Interface replacements in a minibinder against AhpD

The target was alkyl hydroperoxide reductase AhpD from Alphaproteobacteria.

Target sequence: MTLEQLRELIPDYAKDIRLNLGSLANETTLTDQQKWGAFLASAVAIGQPQVVKAFETEAAARLTPQAIDAAHAAAAIMAMNNVYYRSLHLLSNHEYQTLRAGLRMNVLANPGVEKVDFELWSLAVSAINGCGMCLDSHEVELKKHAVPALNIQAALRIASVVAAASAVLRSIP

Starting minibinder sequence: SLELIRFFEEAYRAAKKEYDAVAARVRAAGGGSSDEDDDEVQDYGHQLDYLQARINKARAEAQ

The predicted pose of the binder on its target:
């Protein structure tokens, strides 16, 4: 299923989301790898089957196998990290913040793609999963690599619209 | 608060001490370090980054 076919499934009450998918697919702030990796990582993070299939199709047409794997890896590793670090933040007892995590995260050092691109996808997934500390950490790292605020905003726009599209399709019987 | 900053700074120093010890052990192994030591170096590296971020946030909130 293509992105165009996915957009056709979105009912008129959600026409704003259908239109936003179209405009974000054509945005030019991000490189193609950054953009389509953010769409794919966001889709996988939410896991709505039709949205995942659509962005797998678009990714297969535009991304290397390494970038597709890295987008999936970003969704997977952030699913773990967003739970763990949000838990540290929510616990009133700060003692746990001083303990070593003891979780393997080797993909963060060697994602198989540009580290900036992996960081953008990890930021998008962290927005979906609602980890504020993870978002701040990713934003700081992106800024260290001179990524402009508009590019970071573009990744957040993609995450937001993929989440909305996924909610719409999940609600259809 | 100043108390929260001090708390995280003490935790950072403790983690840095452990990191330096494991990193020295890896260096002494001359490229033959164990998977466990490599995992610990990475794990302490992430902990140091996390604690630095907590220190920075606590300082910003204090002023």
């Amino acid at each position: 299923m293509t992105l165009e076919q996915l957009r056709e499934l979105i009912p008129d009450y959600a026409k704003d989301i259908r239109l936003n998918l179209g405009s974000l697919a054509n945005e030019t702030t991000l490189t193609d790898q950054q953009k389509w990796g953010a769409f794919l990582a966001s889709a996988v993070a939410i896991g709505q089957p039709q949205v995942v299939k659509a962005f797998e199709t678009e990714a297969a047409a535009r991304l290397t196998p390494q970038a597709i794997d890295a987008a999936h890896a970003a969704a997977a590793i952030m699913a773990m990290n967003n739970v763990y670090y949000r838990s540290l933040h929510l616990l009133s007892n700060h003692e746990y913040q001083t303990l070593r995590a003891g979780l393997r995260m080797n993909v963060l050092a060697n994602p198989g793609v540009e580290k900036v691109d992996f960081e953008l996808w990890s930021l998008a997934v962290s927005a979906i999963n609602g980890c504020g500390m993870c978002l701040d950490s990713h934003e700081v790292e992106l800024k260290k690599h001179a990524v402009p605020a508009l590019n970071i905003q573009a990744a957040l726009r993609i995450a937001s619209v993929v989440a909305a599209a996924s909610a719409v399709l999940r609600s259809i019987p | 608060s100043l108390e929260l900053i001090r708390f995280f700074e003490e935790a950072y120093r403790a983690a840095k001490k452990e990191y330096d010890a494991v990193a020295a052990r890896v260096r002494a192994a001359g490229g033959g370090s164990s998977d466990e030591d490599d995992d610990e170096v990475q794990d302490y590296g992430h902990q140091l980054d996390y604690l630095q971020a907590r220190i920075n946030k606590a300082r910003a909130e204090a002023q």

All structures and binding effects described here were computed, and none was measured in an experiment.

Engineered into the starting design, Asp39→Trp/Asp43→Tyr was predicted to loosen binding. The binder's second helix had formed salt bridges from Asp39 to target Arg104 and from Asp43 to target Arg100, and Asp43 had also hydrogen-bonded to the backbone of target Gly102. The variant could not be placed reliably on the target. Exchanging both acids for bulky, neutral rings probably cost those interactions, though the effects of the two replacements could not be separated. The starting design remained the running best.

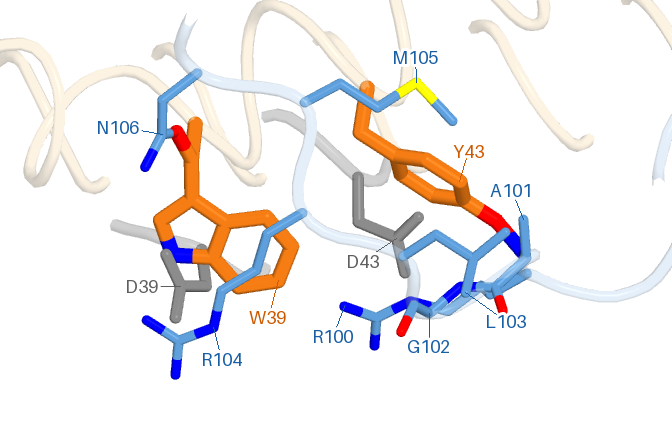
Asp39→Trp/Asp43→Tyr is shown with old side chains in gray, new ones in orange and target residues, including Arg100, Gly102 and Arg104, in blue. These views use one predicted model apiece and draw its polar contacts as dashes; the text follows the consensus of the predictions, so the two can differ.

When Gln42→Thr was introduced into the running best, predicted binding held about steady. Gln42, on the binder's second helix, had rested against target Asn106, which the shorter threonine only grazed. Elsewhere, binder Phe8 gained contact with target His94, and binder Arg54 settled against target Gln97. The Asn106 contact seemed either minor or easily offset, and the replacement was not kept.

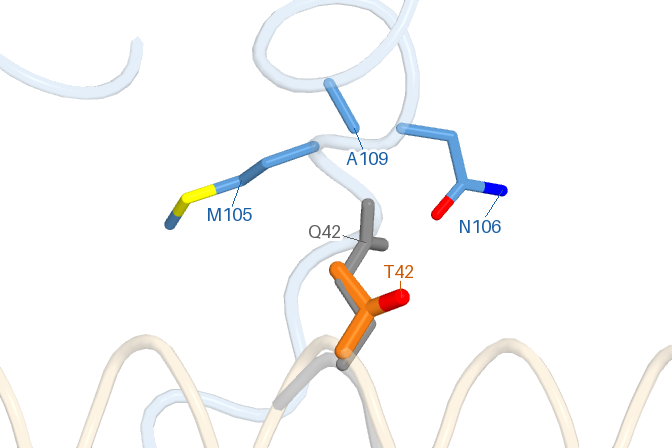
Gln42→Thr is shown beside target Met105, Asn106 and Ala109.

The Phe8→Glu/Asp43→Ser/Tyr50→Phe variant's modelled engagement with the target faded. Phe8, on the binder's first helix, had touched target Gln97. Tyr50, on the second, had lain against target Tyr85, Leu88, Gln97 and Met133 and hydrogen-bonded to Gln97. No dependable bound structure emerged. The design gave up a ring, the charge facing target Arg100 and a hydroxyl all at once, so any of these could have mattered. It was set aside.

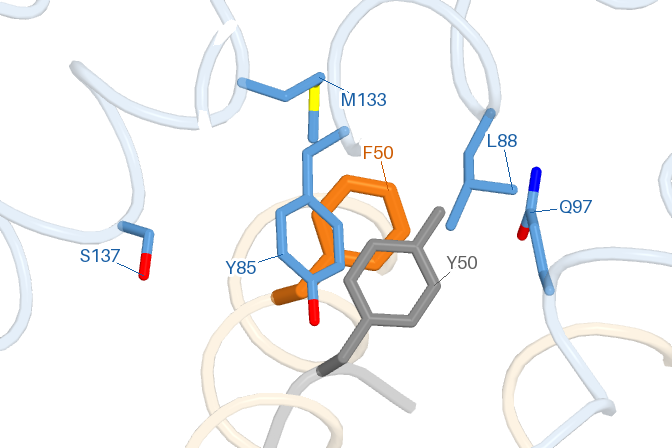
Tyr50→Phe is shown among target Tyr85, Leu88, Gln97 and Met133.

It seemed that Leu4→Arg/Gln42→Arg, when placed in the running best, was inconsequential for predicted binding. Leu4, early in the binder's first helix, had leaned on target His94, whereas Arg4 found no lasting partner. Binder Arg42 kept the contact with target Asn106 and added a hydrogen bond to it, while the bond from binder Tyr50 to target Gln97 disappeared. Small gains and losses may have cancelled, and the running best was unchanged.

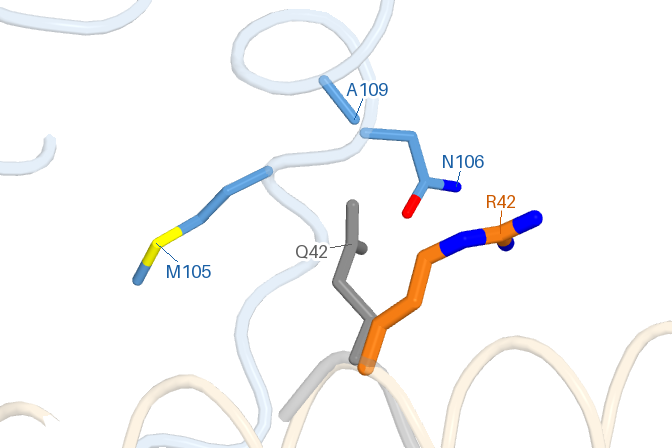
Gln42→Arg is shown with target Met105, Asn106 and Ala109.

Built into the running best, Leu4→Thr/Phe7→His/Tyr44→Glu loosened computed binding greatly. On the binder's first helix, Leu4 and Phe7 had covered target His94, with Phe7 also reaching target Thr98. On the second, Tyr44 had lain along target Arg100. The variant's position on the target was uncertain. All three new side chains were smaller and more polar, which suggested lost packing as the cause, and none was retained.

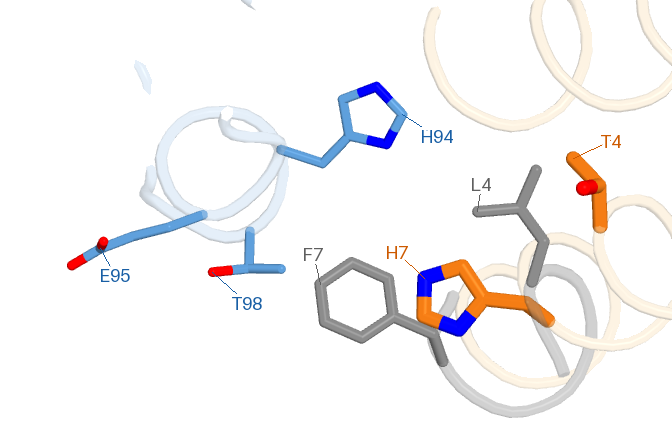
Leu4→Thr/Phe7→His is shown near target His94, Glu95 and Thr98.

When Tyr44→Glu/Arg54→Lys was introduced, predicted binding declined. Binder Arg54, late in the second helix, had hydrogen-bonded to target Gln97 and touched target Met133. There was no trustworthy complex from which to read new contacts. Lysine may have been a poor substitute for arginine's broad guanidinium group. Glu44 had also now appeared in two poorer designs, hinting that an extra acid near target Arg100 did not make up for the ring. Both replacements were dropped.

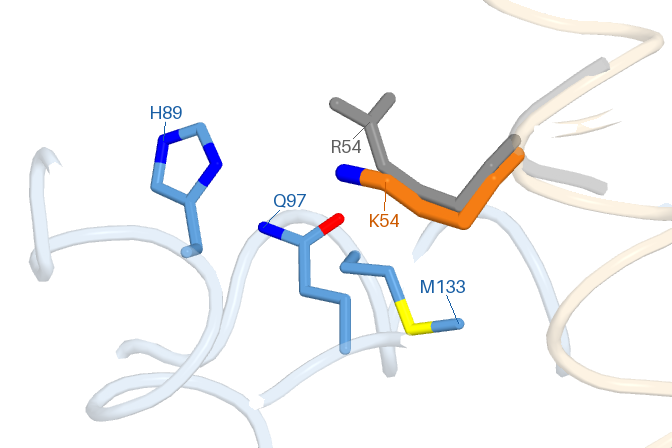
Arg54→Lys is shown with target His89, Gln97 and Met133.

The Tyr50→Arg/Leu51→Ala/Lys57→Val variant's predicted engagement fell sharply. On the binder's second helix, Leu51 had only brushed target Gln97, and Lys57 had only brushed target Asp136. Binder Tyr50 had been much more involved, so putting a flexible, charged side chain against its largely hydrophobic patch was the likeliest cause. This remained an inference, since the variant took up no well-defined position. The starting design stayed in place.

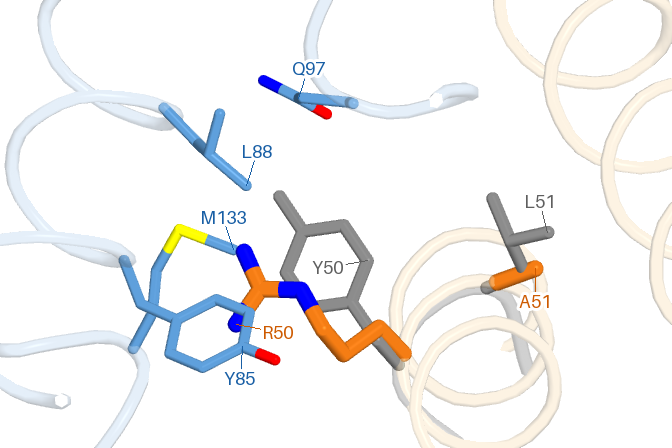
Tyr50→Arg/Leu51→Ala is laid onto the earlier design's pose, with target Tyr85, Leu88, Gln97 and Met133.

Asp39→Phe, placed alone in the running best, appeared highly favorable to predicted binding. Binder Asp39 had contacted only target Arg104, whereas the phenylalanine spread across Gly102, Leu103 and Arg104 of the target loop. The old salt bridge was gone, but binder Glu36, about one helical turn away, formed its own with Arg104. The ring probably helped by covering more of the loop while a neighbor took over the charge pairing. This design became the running best.

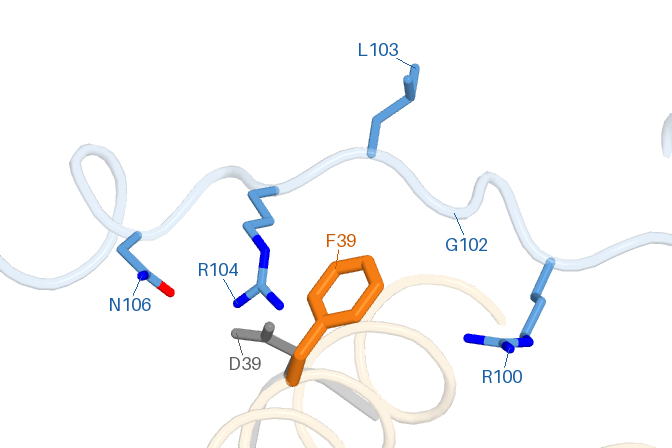
Asp39→Phe is shown with target Gly102, Leu103 and Arg104.

Engineered into this running best, Asp43→Val/Tyr50→Leu was predicted to weaken binding severely. No bound arrangement could be assigned with confidence. Valine could reproduce neither the salt bridge from binder Asp43 to target Arg100 nor its hydrogen bond to target Gly102, and leucine offered less reach than tyrosine toward target Tyr85 and Met133. Two separate parts of the interface may therefore have suffered together, and the design was not kept.

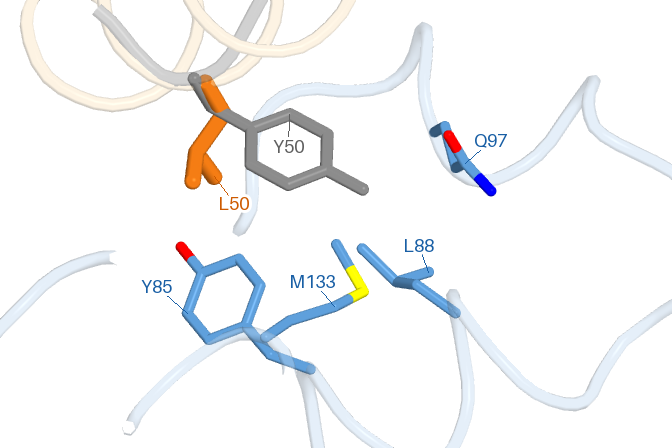
Tyr50→Leu is overlaid on the earlier design's pose, beside target Tyr85, Leu88, Gln97 and Met133.

When Tyr50→Thr was introduced by itself, modelled binding declined. The small threonine only skimmed target Tyr85 and Gln97 and no longer reached Leu88 or Met133. The hydrogen bonds to Gln97 from binder positions 50 and 54 both vanished. Binder Phe7, Phe8 and Gln47 gained contacts with target Glu95, Thr98 and Leu99, respectively, but these apparently did not compensate. The result suggested that this patch needed a large side chain, and Tyr50 was retained.

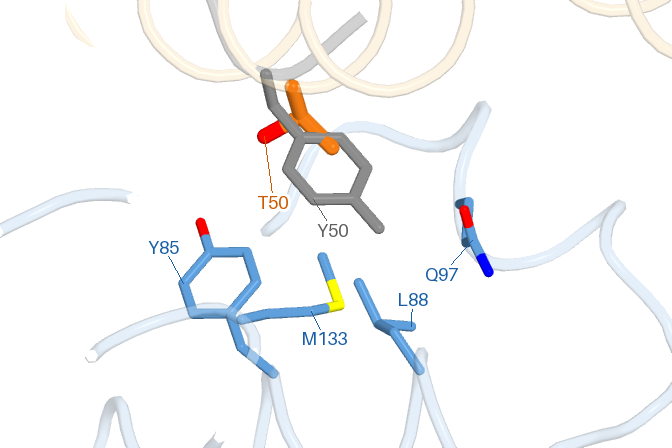
Tyr50→Thr is shown among target Tyr85, Leu88, Gln97 and Met133.

The Phe39→Glu/Gln42→Tyr/Asp43→Glu variant's computed engagement dropped steeply. Its contacts could not be established. The replacements removed the binder's ring from the target loop and changed the glutamine that had hydrogen-bonded to target Asn106. Glutamate preserved the charge at binder position 43, although its extra length may have fitted poorly between target Arg100 and Gly102. No single cause was isolated, and nothing was carried forward.

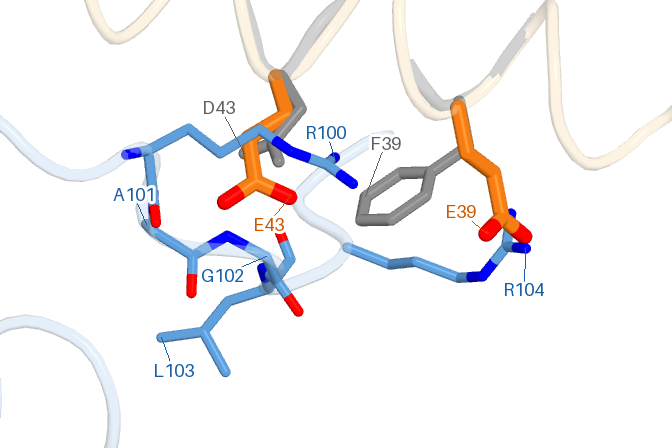
Phe39→Glu/Asp43→Glu is laid onto the earlier design's pose, along target Arg100 through Arg104.

It seemed that Glu40→Asp/Leu51→Ala, when placed in the running best, was unfavorable to predicted binding. Asp40, on the binder's second helix, preserved the salt bridge that glutamate had made with target Arg100. Binder Ala51 lost leucine's faint contacts with target Gln97 and Thr98, and the bridge from binder Glu36 to target Arg104 also went. These losses, or aspartate's weaker preference for helices, might have contributed, but the contacts did not settle the cause. The design was discarded.

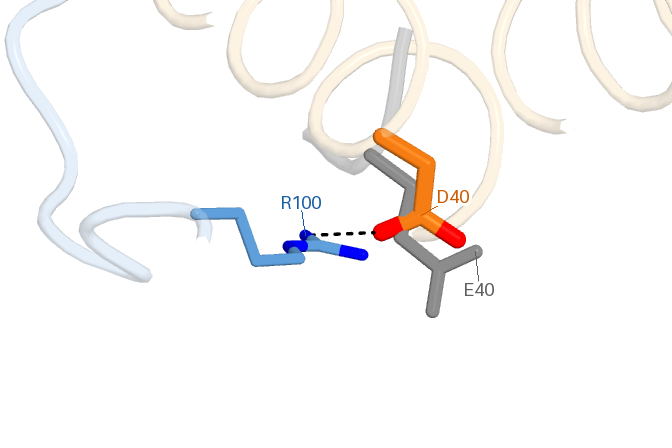
Glu40→Asp is shown beside target Arg100.

Engineered into the running best, Glu40→Leu roughly preserved predicted binding. The leucine made only glancing contact with target Arg100 in place of a salt bridge, and binder Tyr50 lost its hydrogen bond to target Gln97. The charge at position 40 thus looked dispensable, perhaps because binder Asp43 still paired with the same arginine. The running best stayed as it was.

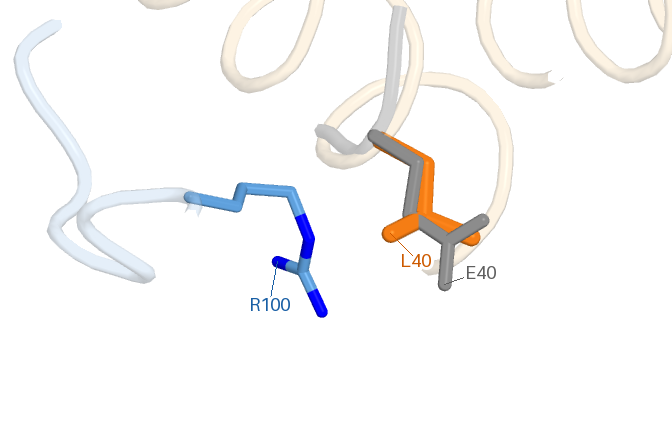
Glu40→Leu is shown beside target Arg100.

When Asp35→Tyr/Glu40→Ser/Asp43→Leu was introduced, predicted binding declined greatly. Asp35, on the binder's second helix, had scarcely reached target Arg104, while Glu40 and Asp43 had both paired with target Arg100. The variant gave no credible complex. Because the charge at position 40 had been expendable on its own, suspicion fell on losing Asp43, or on depriving Arg100 of both acidic partners. None of these replacements was kept.

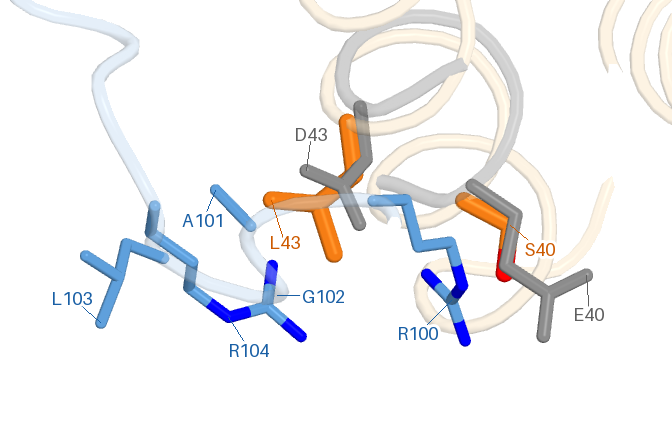
Glu40→Ser/Asp43→Leu is overlaid on the earlier design's pose, with target Arg100 through Arg104.

The Phe39→Leu variant's modelled engagement with the target faded drastically. Binder Phe39 had covered target Gly102, Leu103 and Arg104, and this one replacement left the whole binder's placement in doubt. Hydrophobic character alone was apparently insufficient here. A flat ring may lie along a glycine-containing loop in a way that a shorter, branched side chain cannot. Phe39 was retained.

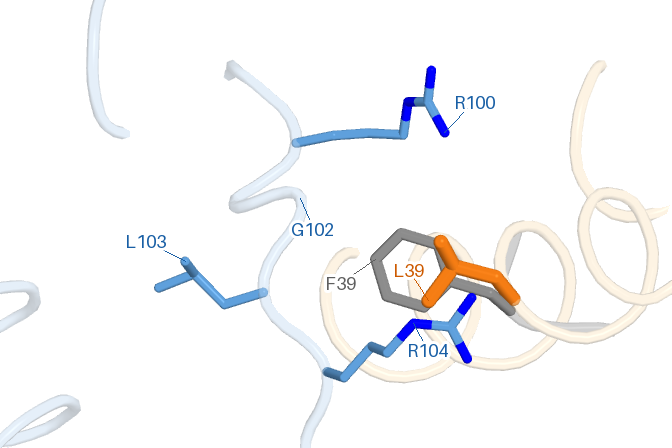
Phe39→Leu is shown with target Arg100, Gly102, Leu103 and Arg104.

Phe7→Tyr/Ala14→Lys/Glu40→Leu, when placed in the running best, seemed favorable to predicted binding. Binder Tyr7 kept the contacts with target His94 and Thr98 and extended to Glu95, while binder Phe8 gained contact with Thr98. Position 14, also on the first helix, had no lasting target contact before or after. Binder Leu40 again gave up the salt bridge and only grazed target Arg100, and binder Tyr50 and Arg54 both lost their hydrogen bonds to target Gln97. Since Leu40 alone had been neutral, broader packing by the first helix was a plausible explanation, though an indirect effect of Lys14 could not be excluded. All three replacements entered the running best.

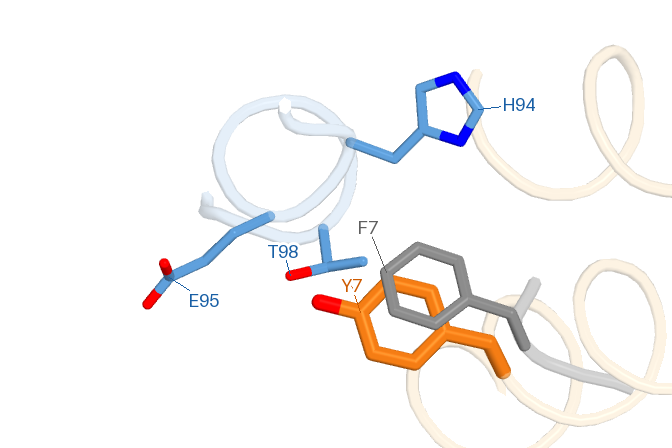
Phe7→Tyr is shown near target His94, Glu95 and Thr98.

Built into that design, Asp35→Leu/Glu36→Gln/Asp43→Phe was predicted to loosen binding by a wide margin. In the running best, binder Asp35 and Glu36 both formed salt bridges with target Arg104, and Asp43 held target Arg100 and the Gly102 backbone. How the variant would sit was unresolved. Removing three acids probably left the basic loop short of partners, and the replacements were not adopted.

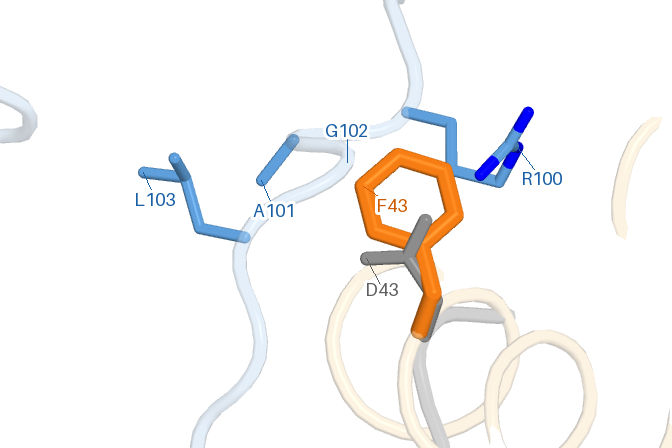
Asp43→Phe is laid onto the earlier design's pose, beside target Arg100, Ala101, Gly102 and Leu103.

When Gln47→Leu/Ala58→Leu was introduced into the running best, predicted binding improved. Gln47, midway along the binder's second helix, had touched target Arg100 and hydrogen-bonded to the backbone of target Thr98. Leucine traded that bond for packing across Thr98, Leu99 and Arg100. Binder Leu40 now lay against Arg100, and binder Tyr50 and Arg54 recovered their hydrogen bonds to target Gln97, although binder Tyr7 lost contact with target Glu95. Position 58, farther along the second helix, made no consistent target contact as either residue. A closer fit around Leu47 was the likelier explanation, but the two replacements were not tried separately. Both were carried forward.

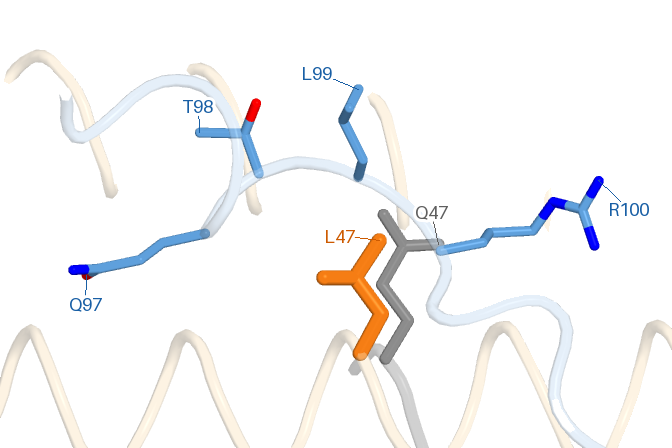
Gln47→Leu is shown with target Gln97, Thr98, Leu99 and Arg100.

That design was the best overall, with predicted binding far better than that of the start. It carried Phe7→Tyr/Ala14→Lys/Asp39→Phe/Glu40→Leu/Gln47→Leu/Ala58→Leu.

Final sequence: SLELIRYFEEAYRKAKKEYDAVAARVRAAGGGSSDEDDFLVQDYGHLLDYLQARINKLRAEAQ

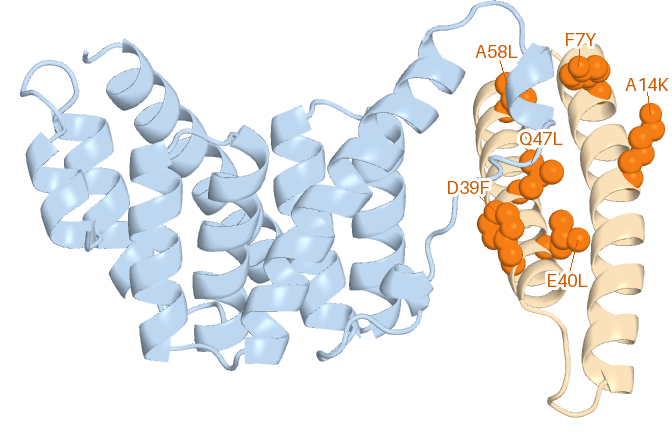
The whole final complex is shown with the target in pale blue, the binder in pale orange and the side chains that differ from the start as orange spheres.

The predictions favored a binder that met the target loop from Leu99 to Met105 with both nonpolar surface and well-placed acids. The clearest preference was for phenylalanine at binder position 39, over target Gly102 to Arg104, with binder Asp35 and Glu36 pairing with that arginine. Binder Asp43 linked target Arg100 to the Gly102 backbone, and every design that replaced it fared worse, though it was never changed alone. Binder Leu40, Tyr44 and Leu47 supplied the packing around Arg100, and His46 rested on target Met133's neighbor in the interface, Met105.

On the target's helices, the predictions favored tyrosine at binder position 50, against target Tyr85, Leu88, Gln97 and Met133, with binder Arg54 alongside. The tyrosine's bulk seemed to matter more than its hydrogen bond, which several designs lost without falling behind. Aromatic side chains at binder positions 7 and 8 covered target His94 and Thr98, while positions 4, 40 and 42 tolerated some variation. The predictions argued most directly against leucine at position 39 and threonine at position 50, and more broadly against combinations that removed Asp43 or exchanged the interface rings for smaller or charged side chains.